Replacements in a nanobody designed against a Methanothrix FeoB helical domain

Target, the FeoB cytosolic helical domain-containing protein from Methanothrix (possibly a single domain of it): MPFIPAAASCGVLRLKINKVEEVIKECTALNGKYPKRWLAIKMLEGDERVMEQTRADLSSSQLAKILCIIKAGEAAIK

Starting binder, a nanobody of 114 residues: QVQLQESGGGLVQAGGSLRLSCAASGSSISRYIAGWYRQAPGKQREFVAISYLSMTADAGSVKGRFTISRDNAKNTVYLQMNSLEPEDTAVYYCNVDDGYVNYWGQGTQVTVSA

Structure prediction before any mutation:
Amino acid sequence: MPFIPAAASCGVLRLKINKVEEVIKECTALNGKYPKRWLAIKMLEGDERVMEQTRADLSSSQLAKILCIIKAGEAAIK
Amino acid sequence: QVQLQESGGGLVQAGGSLRLSCAASGSSISRYIAGWYRQAPGKQREFVAISYLSMTADAGSVKGRFTISRDNAKNTVYLQMNSLEPEDTAVYYCNVDDGYVNYWGQGTQVTVSA
Repeated sequence: MPFIPAAASCGVLRLKINKVEEVIKECTALNGKYPKRWLAIKMLEGDERVMEQTRADLSSSQLAKILCIIKAGEAAIK
Repeated sequence: QVQLQESGGGLVQAGGSLRLSCAASGSSISRYIAGWYRQAPGKQREFVAISYLSMTADAGSVKGRFTISRDNAKNTVYLQMNSLEPEDTAVYYCNVDDGYVNYWGQGTQVTVSA
């Protein structure tokens, strides 16, 4: 099942992409390695290969934030 | 639809360990986001640990003591809790997100005595 609802509006999808992208921008270990918005989209798609390739560059806190943004509902980290 | 059943809670002395289990039924959860949350009396529910595919992360307050894991063959999610402290006393809830809705278990009480 994709984590983007089939009927999701462009606004909802854009918001999630923007939020994940902001976490990626704060990760200095990823600077220059990937187009940031492309990476955010791949993470939202649940691309396991991309997430494994970047896992070492993300702190545990950053990974938790990203996974909570990807979730469908309000169980997110505050 | 997914139904979740937690188990493994109980009373334990400080410094001890517990393993919580969350058995899922109705659908395979292997490709869903799964997590553990806890709620102590008078407090808001707080994030403990989260798992998606091969990736895991935990809250800063429990880092190094709690480990989330999965057994996809058993359709089950675990929380290994080590070096328990009285402030870990709470009801622990399993959560699964299928991309549309969140599913929650009933909760299992963990009580850590000094």

The site was mainly helical, with a hydrophobic patch around target Met51, Leu63, Leu67 and Ile70, flanked by charged Glu48, Glu52, Arg55 and Lys71 and by loop residues Phe3, Pro5 and Gly46. All structures and binding outcomes were computed, not measured. Numbering runs sequentially along each chain, without an antibody scheme. Replaced residues belong to the binder and their contact partners to the target. Each mutant was built on the best design so far, called the reference.

The first mutant changed Tyr52 to Phe and Gly99 to Ser. Tyr52, in CDR2, had packed against target Phe3, Gly46, Met51 and Leu67, while Gly99, in CDR3, only grazed the surface. Under these replacements, predicted affinity moved downward. No reliable pose emerged. The lost hydroxyl may have mattered, but the two effects could not be separated.

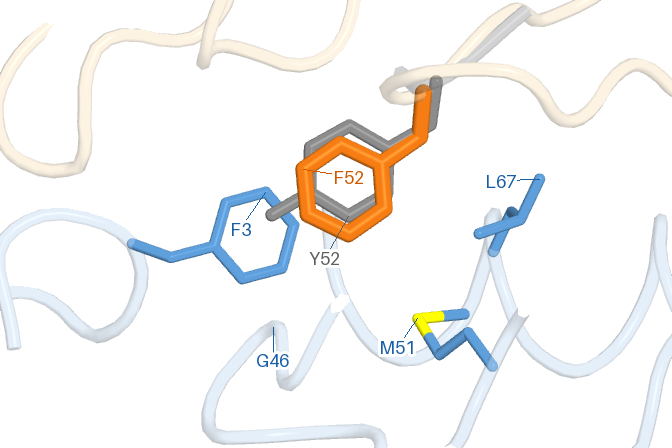
Tyr52 to Phe beside target Phe3, Gly46, Met51 and Leu67, with the old side chain gray, the new one orange and target residues blue. These views use one predicted model apiece and draw its polar contacts as dashes; only those that persist from model to model count as bonds in the text.

Next came Met55 to Val, Asp97 to Glu and Gly99 to His. Met55 (CDR2) had rested on target Met51, Arg55 and Leu63, and Asp97 (CDR3) had paired with Lys71 and hydrogen bonded to the Ala72 backbone. The mutant showed poorer predicted binding. Its placement was uncertain; short, branched valine may have lacked methionine's reach.

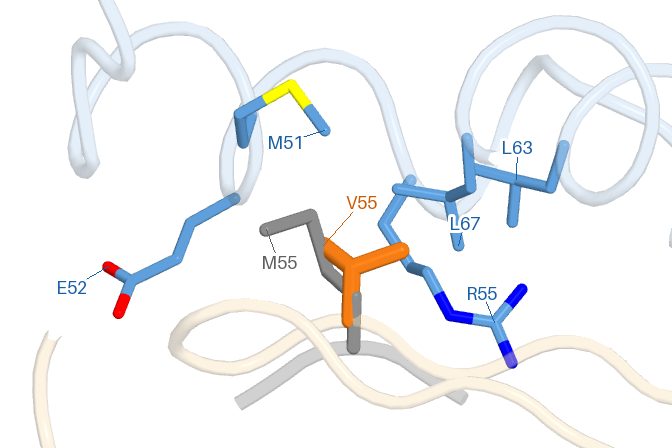
Met55 to Val near target Met51, Arg55, Leu63 and Leu67.

Tyr32 to Trp, Ile33 to Tyr and Leu53 to Ser followed. In CDR1, Tyr32 had brushed target Phe3, and Ile33 had packed on Phe3, Ile70 and Lys71; Leu53 (CDR2) lay against Glu48. The takeaway was that modelled binding deteriorated. The complex could not be placed reliably, perhaps because a ring crowded the space at position 33.

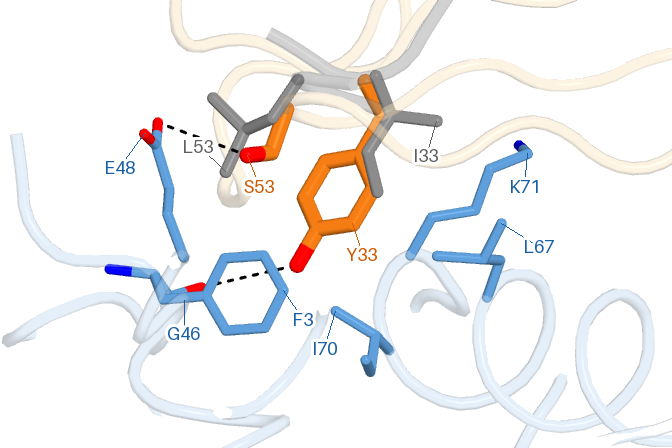
Ile33 to Tyr and Leu53 to Ser near target Phe3, Glu48, Ile70 and Lys71.

Ile33 to Leu, Met55 to Leu and Asp97 to Glu altered the side chains facing target Ile70, Met51 and Lys71, respectively. For this mutant, binding probably deteriorated in the prediction. No pose was convincing. Glutamate keeps the charge, but its extra length may have misplaced the carboxylate.

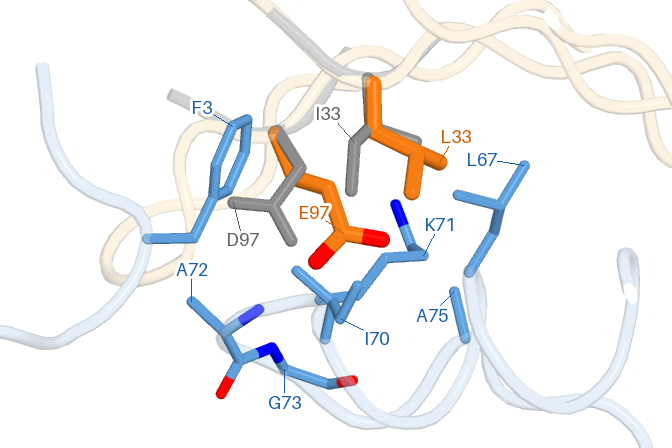
Asp97 to Glu and Ile33 to Leu, overlaid on the earlier pose, near target Ile70, Lys71 and Ala72.

Ser54 to Glu and Tyr100 to Ala replaced a CDR2 hydrogen bond partner of target Glu52 and a CDR3 ring lying on Pro5. With these included, the binder was expected to underperform the reference. Its pose was unresolved, and a new acid beside Glu52 could plausibly have been repelled.

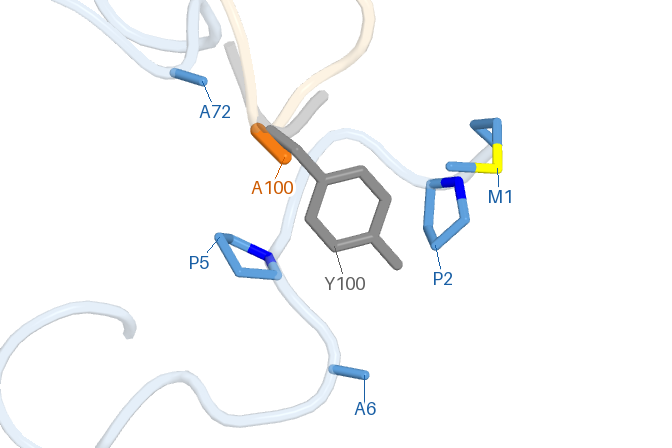
Tyr100 to Ala, overlaid on the earlier pose, near target Pro2, Pro5 and Ala6.

Another mutant combined Tyr52 to Ile, Ala57 to His and Tyr100 to Trp. Ala57 (CDR2) had sat against target Leu63 and Ala64, with the tyrosines on the hydrophobic patch and Pro5. Computed affinity moved downward. No dependable complex formed, possibly because histidine was too large for alanine's space or isoleucine covered less than the ring. The starting design remained the reference.

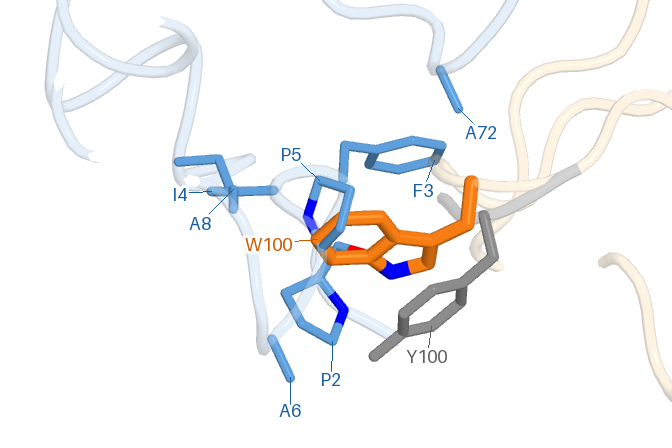
Tyr100 to Trp, overlaid on the earlier pose, near target Phe3, Ile4 and Pro5.

Gly99 to His was then paired with Asn102 to Ser, also in CDR3. Gly99 had made only glancing contacts, and Asn102 had hydrogen bonded to target Lys71. The mutant showed better predicted binding and became the reference. His99 packed on target Gly46 and Ile70, while Ser102 hardly touched the surface. Binder Tyr37, Tyr52 and Asp97 gained hydrogen bonds to target Lys71, the Gly46 backbone and the Gly73 backbone, respectively, although the Asp97 salt bridge and the Tyr52 packing on Gly46 were lost. Histidine may have filled space that glycine left empty, but it had also appeared in a poorer mutant, so the credit belonged to the pair.

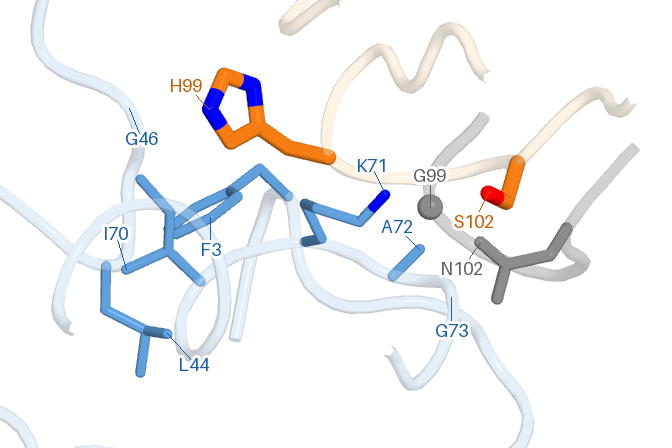
Gly99 to His and Asn102 to Ser near target Gly46, Ile70, Lys71 and Ala72.

On this background came Ile50 to Glu and Tyr100 to Trp. Ile50 (CDR2) had packed on target Leu67 and Cys68; Tyr100 now lay on Phe3 and Ile4, hydrogen bonding to the Phe3 backbone. The takeaway was a sharp deterioration in modelled binding. No trustworthy pose remained, consistent with the cost of burying a charge against nonpolar residues.

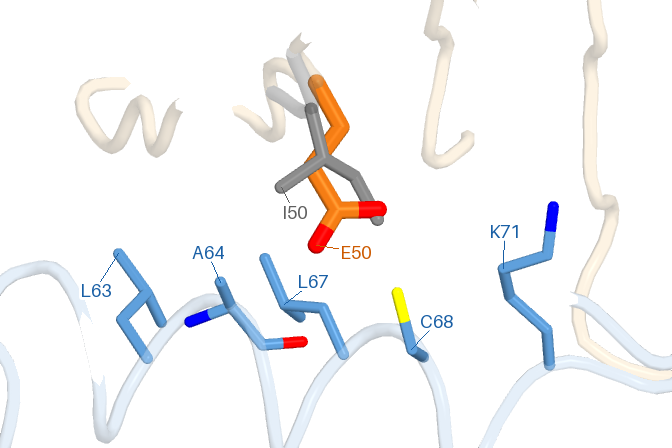
Ile50 to Glu, overlaid on the earlier pose, near target Leu67, Cys68 and Lys71.

Asp58 to His and Tyr100 to Glu changed a CDR2 residue that by now only skimmed target Ser60, along with the ring on Phe3 and Ile4. Predicted binding probably persisted about unchanged, and the reference was kept. His58 still skimmed Ser60, Glu100 just reached Ala72, and binder Ala57 lost its packing on Ser60. The Tyr100 contacts therefore seemed dispensable in this setting.

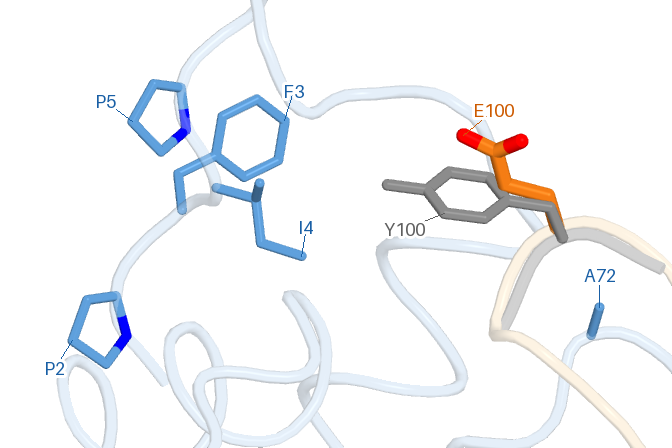
Tyr100 to Glu near target Phe3, Ile4, Pro5 and Ala72.

Ile33 to Phe was tested with Tyr52 to Thr. Ile33 had packed on target Ile70 and Lys71, and Tyr52 had covered Met51 and Leu67 while bonding to the Gly46 backbone. With both included, the binder was expected to fall far below the reference. It found no reliable placement. Crowding at position 33 and lost coverage at 52 were both plausible causes.

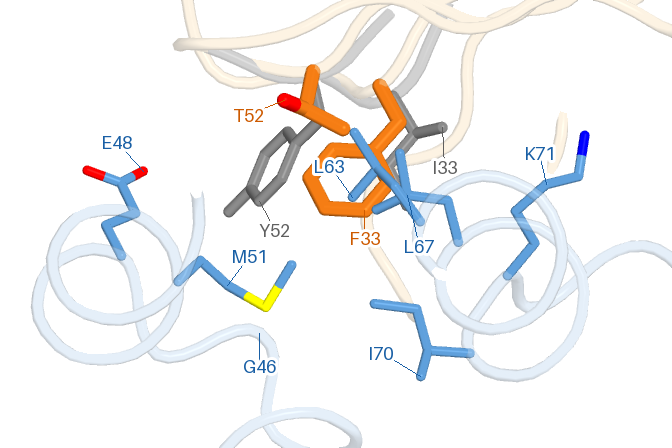
Ile33 to Phe and Tyr52 to Thr, overlaid on the earlier pose, near target Gly46, Met51, Leu67 and Ile70.

Arg31 to Tyr, Leu53 to Met and Tyr100 to Met came next. Arg31 (CDR1) had formed a salt bridge with target Glu48, Leu53 had packed on Glu48 and Glu52, and Tyr100 on Phe3 and Ile4. Predicted affinity moved downward. Tyr31 made no lasting contact, Met53 kept only Glu48, and Met100 settled on Pro5. Binder Asp97 regained its salt bridge, but Tyr37 and Tyr52 lost their hydrogen bonds. Leaving Glu48 without its positive partner likely contributed.

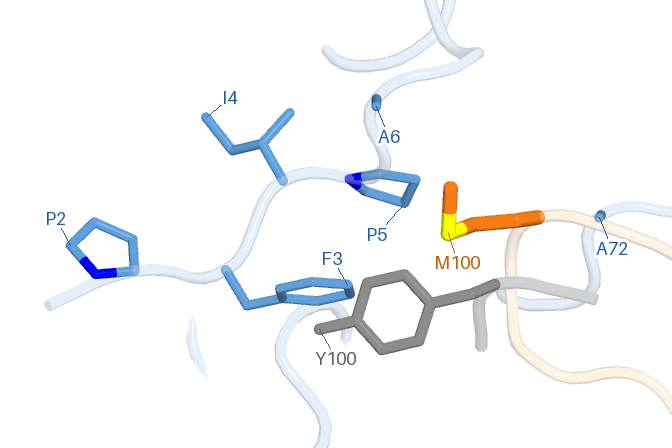
Tyr100 to Met near target Phe3, Ile4 and Pro5.

Leu53 to Trp, Tyr100 to Thr and Ser102 to Tyr changed the packing on target Glu48, Glu52, Phe3 and Ile4, plus a light touch around Lys71. The mutant showed much poorer computed binding. Its pose was uncertain, and either new ring may have been too bulky.

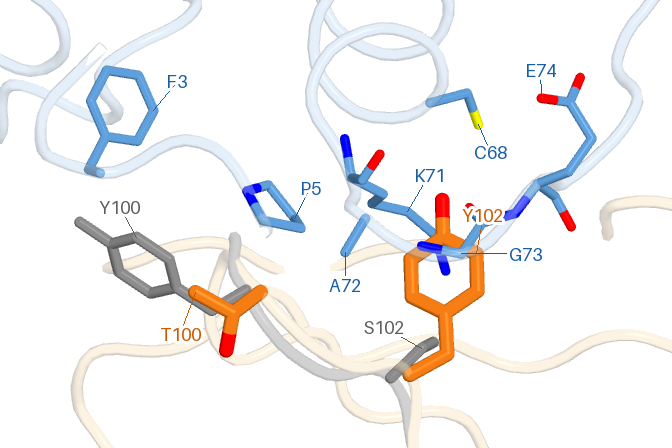
Tyr100 to Thr and Ser102 to Tyr, overlaid on the earlier pose, near target Phe3, Pro5, Lys71 and Ala72.

Ile33 to Leu was combined with Asp97 to Val. Ile33 had lain on target Ile70 and Lys71, and Asp97 had hydrogen bonded to the backbone of Ala72 and Gly73. The takeaway was that predicted binding deteriorated greatly. No credible pose was found. Valine cannot form those side-chain hydrogen bonds, which made it the likelier cause.

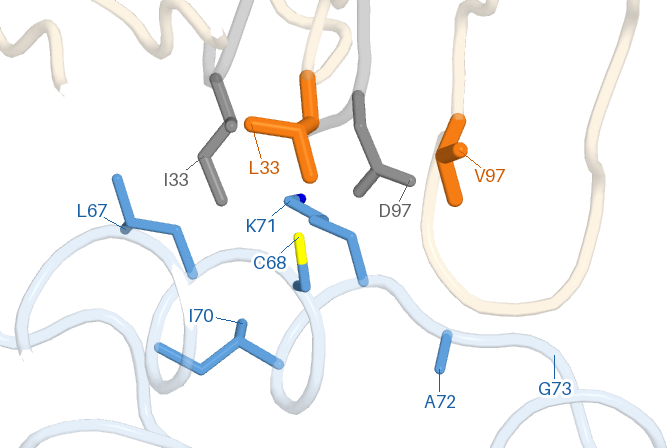
Ile33 to Leu and Asp97 to Val near target Ile70, Lys71, Ala72 and Gly73.

Arg31 to Ser, Ile50 to Pro and Tyr100 to Gly replaced the partners of target Glu48, Leu67 and Phe3, respectively. Binding probably deteriorated severely, by the prediction. The complex was unresolved. Besides the missing charge, proline may have distorted the strand leading into CDR2.

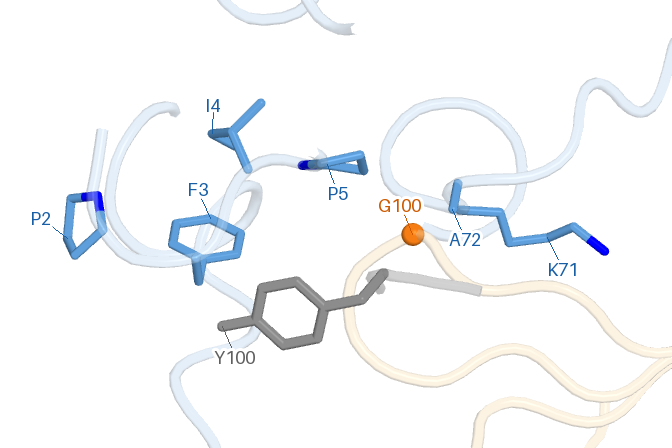
Tyr100 to Gly, overlaid on the earlier pose, near target Phe3, Ile4 and Pro5.

Arg31 to Tyr returned with Ile50 to Trp, again altering the salt bridge to target Glu48 and the packing on Leu67 and Cys68. With these included, the binder was expected to trail the reference badly. No pose held up, and tryptophan may simply not have fitted against the helix.

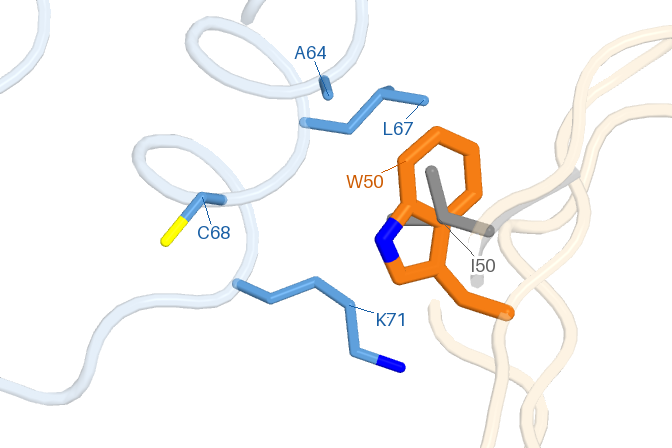
Ile50 to Trp near target Ala64, Leu67, Cys68 and Lys71.

Within CDR3, one mutant changed Asp97 to Met, Tyr100 to Leu and Val101 to Tyr. Asp97 had bonded to the target backbone at Ala72 and Gly73, Tyr100 to that of Phe3, and Val101 had grazed Ala72. Modelled affinity moved downward. The binder adopted a different pose, with Met97 on target Leu67, Leu100 brushing Arg55 and Ala56, and the Tyr101 backbone bonded to Arg55. This suggested that Asp97 had helped fix the orientation.

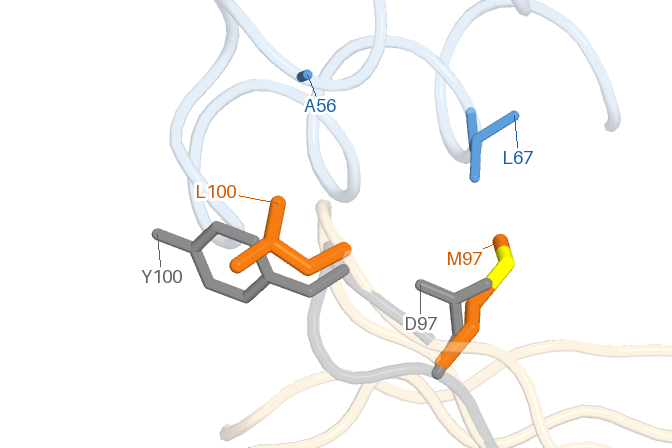
Tyr100 to Leu and Asp97 to Met near target Ala56 and Leu67, with the old binder overlaid on the new pose.

Ile50 to Leu and Asn95 to Leu changed the contact with target Leu67 and Cys68 and a CDR3 hydrogen bond to Lys71. The mutant showed far poorer predicted binding. It could not be placed with confidence. Lys71 may have needed its polar partner, or position 50 the particular shape of isoleucine.

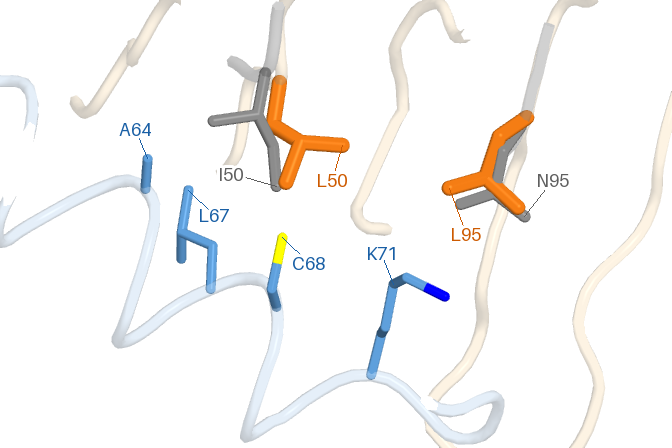
Ile50 to Leu and Asn95 to Leu near target Leu67, Cys68 and Lys71.

Ser30 to Arg, Ile33 to Leu and Thr56 to Ser were made together. Ser30 (CDR1) had no stable contact, Ile33 had packed on target Ile70 and Lys71, and Thr56 (CDR2) had brushed Ser60 and Leu63. The takeaway was that predicted binding improved greatly, and this mutant became the reference. The pose shifted, and Arg30 joined binder Arg31 in a salt bridge with target Glu48. Leu33 kept the same partners, and Ser56 stayed marginal. Binder Arg31 gained a hydrogen bond to the target Gly46 backbone, and binder Tyr37 and Ile50 packed on Lys71, while the side chains of Tyr37, Tyr52 and Ser54 each gave up a hydrogen bond. The added charge pairing was an appealing explanation, but no replacement was isolated. Leu33 was evidently tolerated, pointing to its companions in the earlier losses.

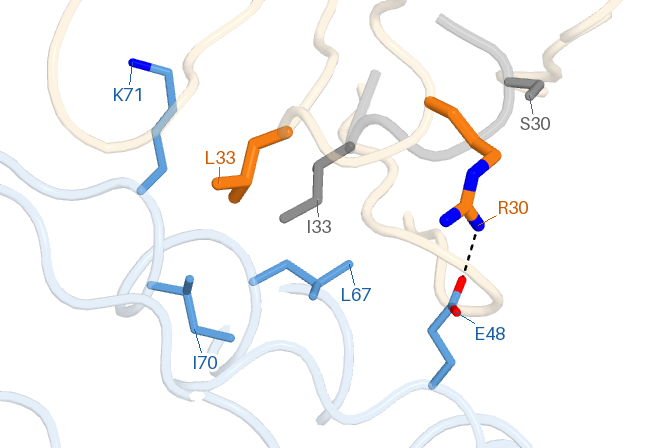
Ile33 to Leu and Ser30 to Arg near target Glu48, Ile70 and Lys71.

This was the best design overall, carrying Arg30, Leu33, Ser56, His99 and Ser102, with a confident modelled interface and far better predicted binding than the start: QVQLQESGGGLVQAGGSLRLSCAASGSSIRRYLAGWYRQAPGKQREFVAISYLSMSADAGSVKGRFTISRDNAKNTVYLQMNSLEPEDTAVYYCNVDDHYVSYWGQGTQVTVSA

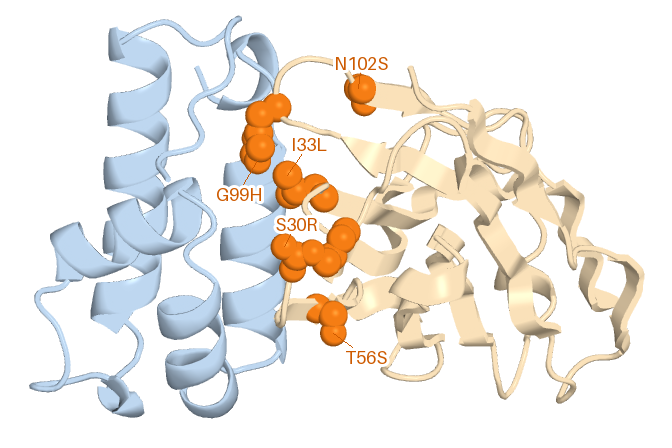
The final complex, with the target pale blue, the binder pale orange and side chains differing from the start as orange spheres.

The predictions favored a hydrophobic center with matched polar groups around it. Target Met51, Leu63, Ala64, Leu67 and Ile70 were covered by binder Ile50, Tyr52, Met55, a small Ala57 and an aliphatic residue at 33, with framework Phe47 and Leu53 alongside. Target Glu48 suited arginines at binder positions 30 and 31, Lys71 suited Asn95 and Asp97, and Glu52 and Arg55 were met by Ser54. Binder His99 ended up on target Phe3 and Pro5, while positions 58 and 100 appeared more forgiving. Although replacements were always tested in combination, the predictions argued against rings at 33, an acid at 54, removing the charge at 31, and replacing Ile50, Tyr52, Met55 or Asp97, even with close relatives.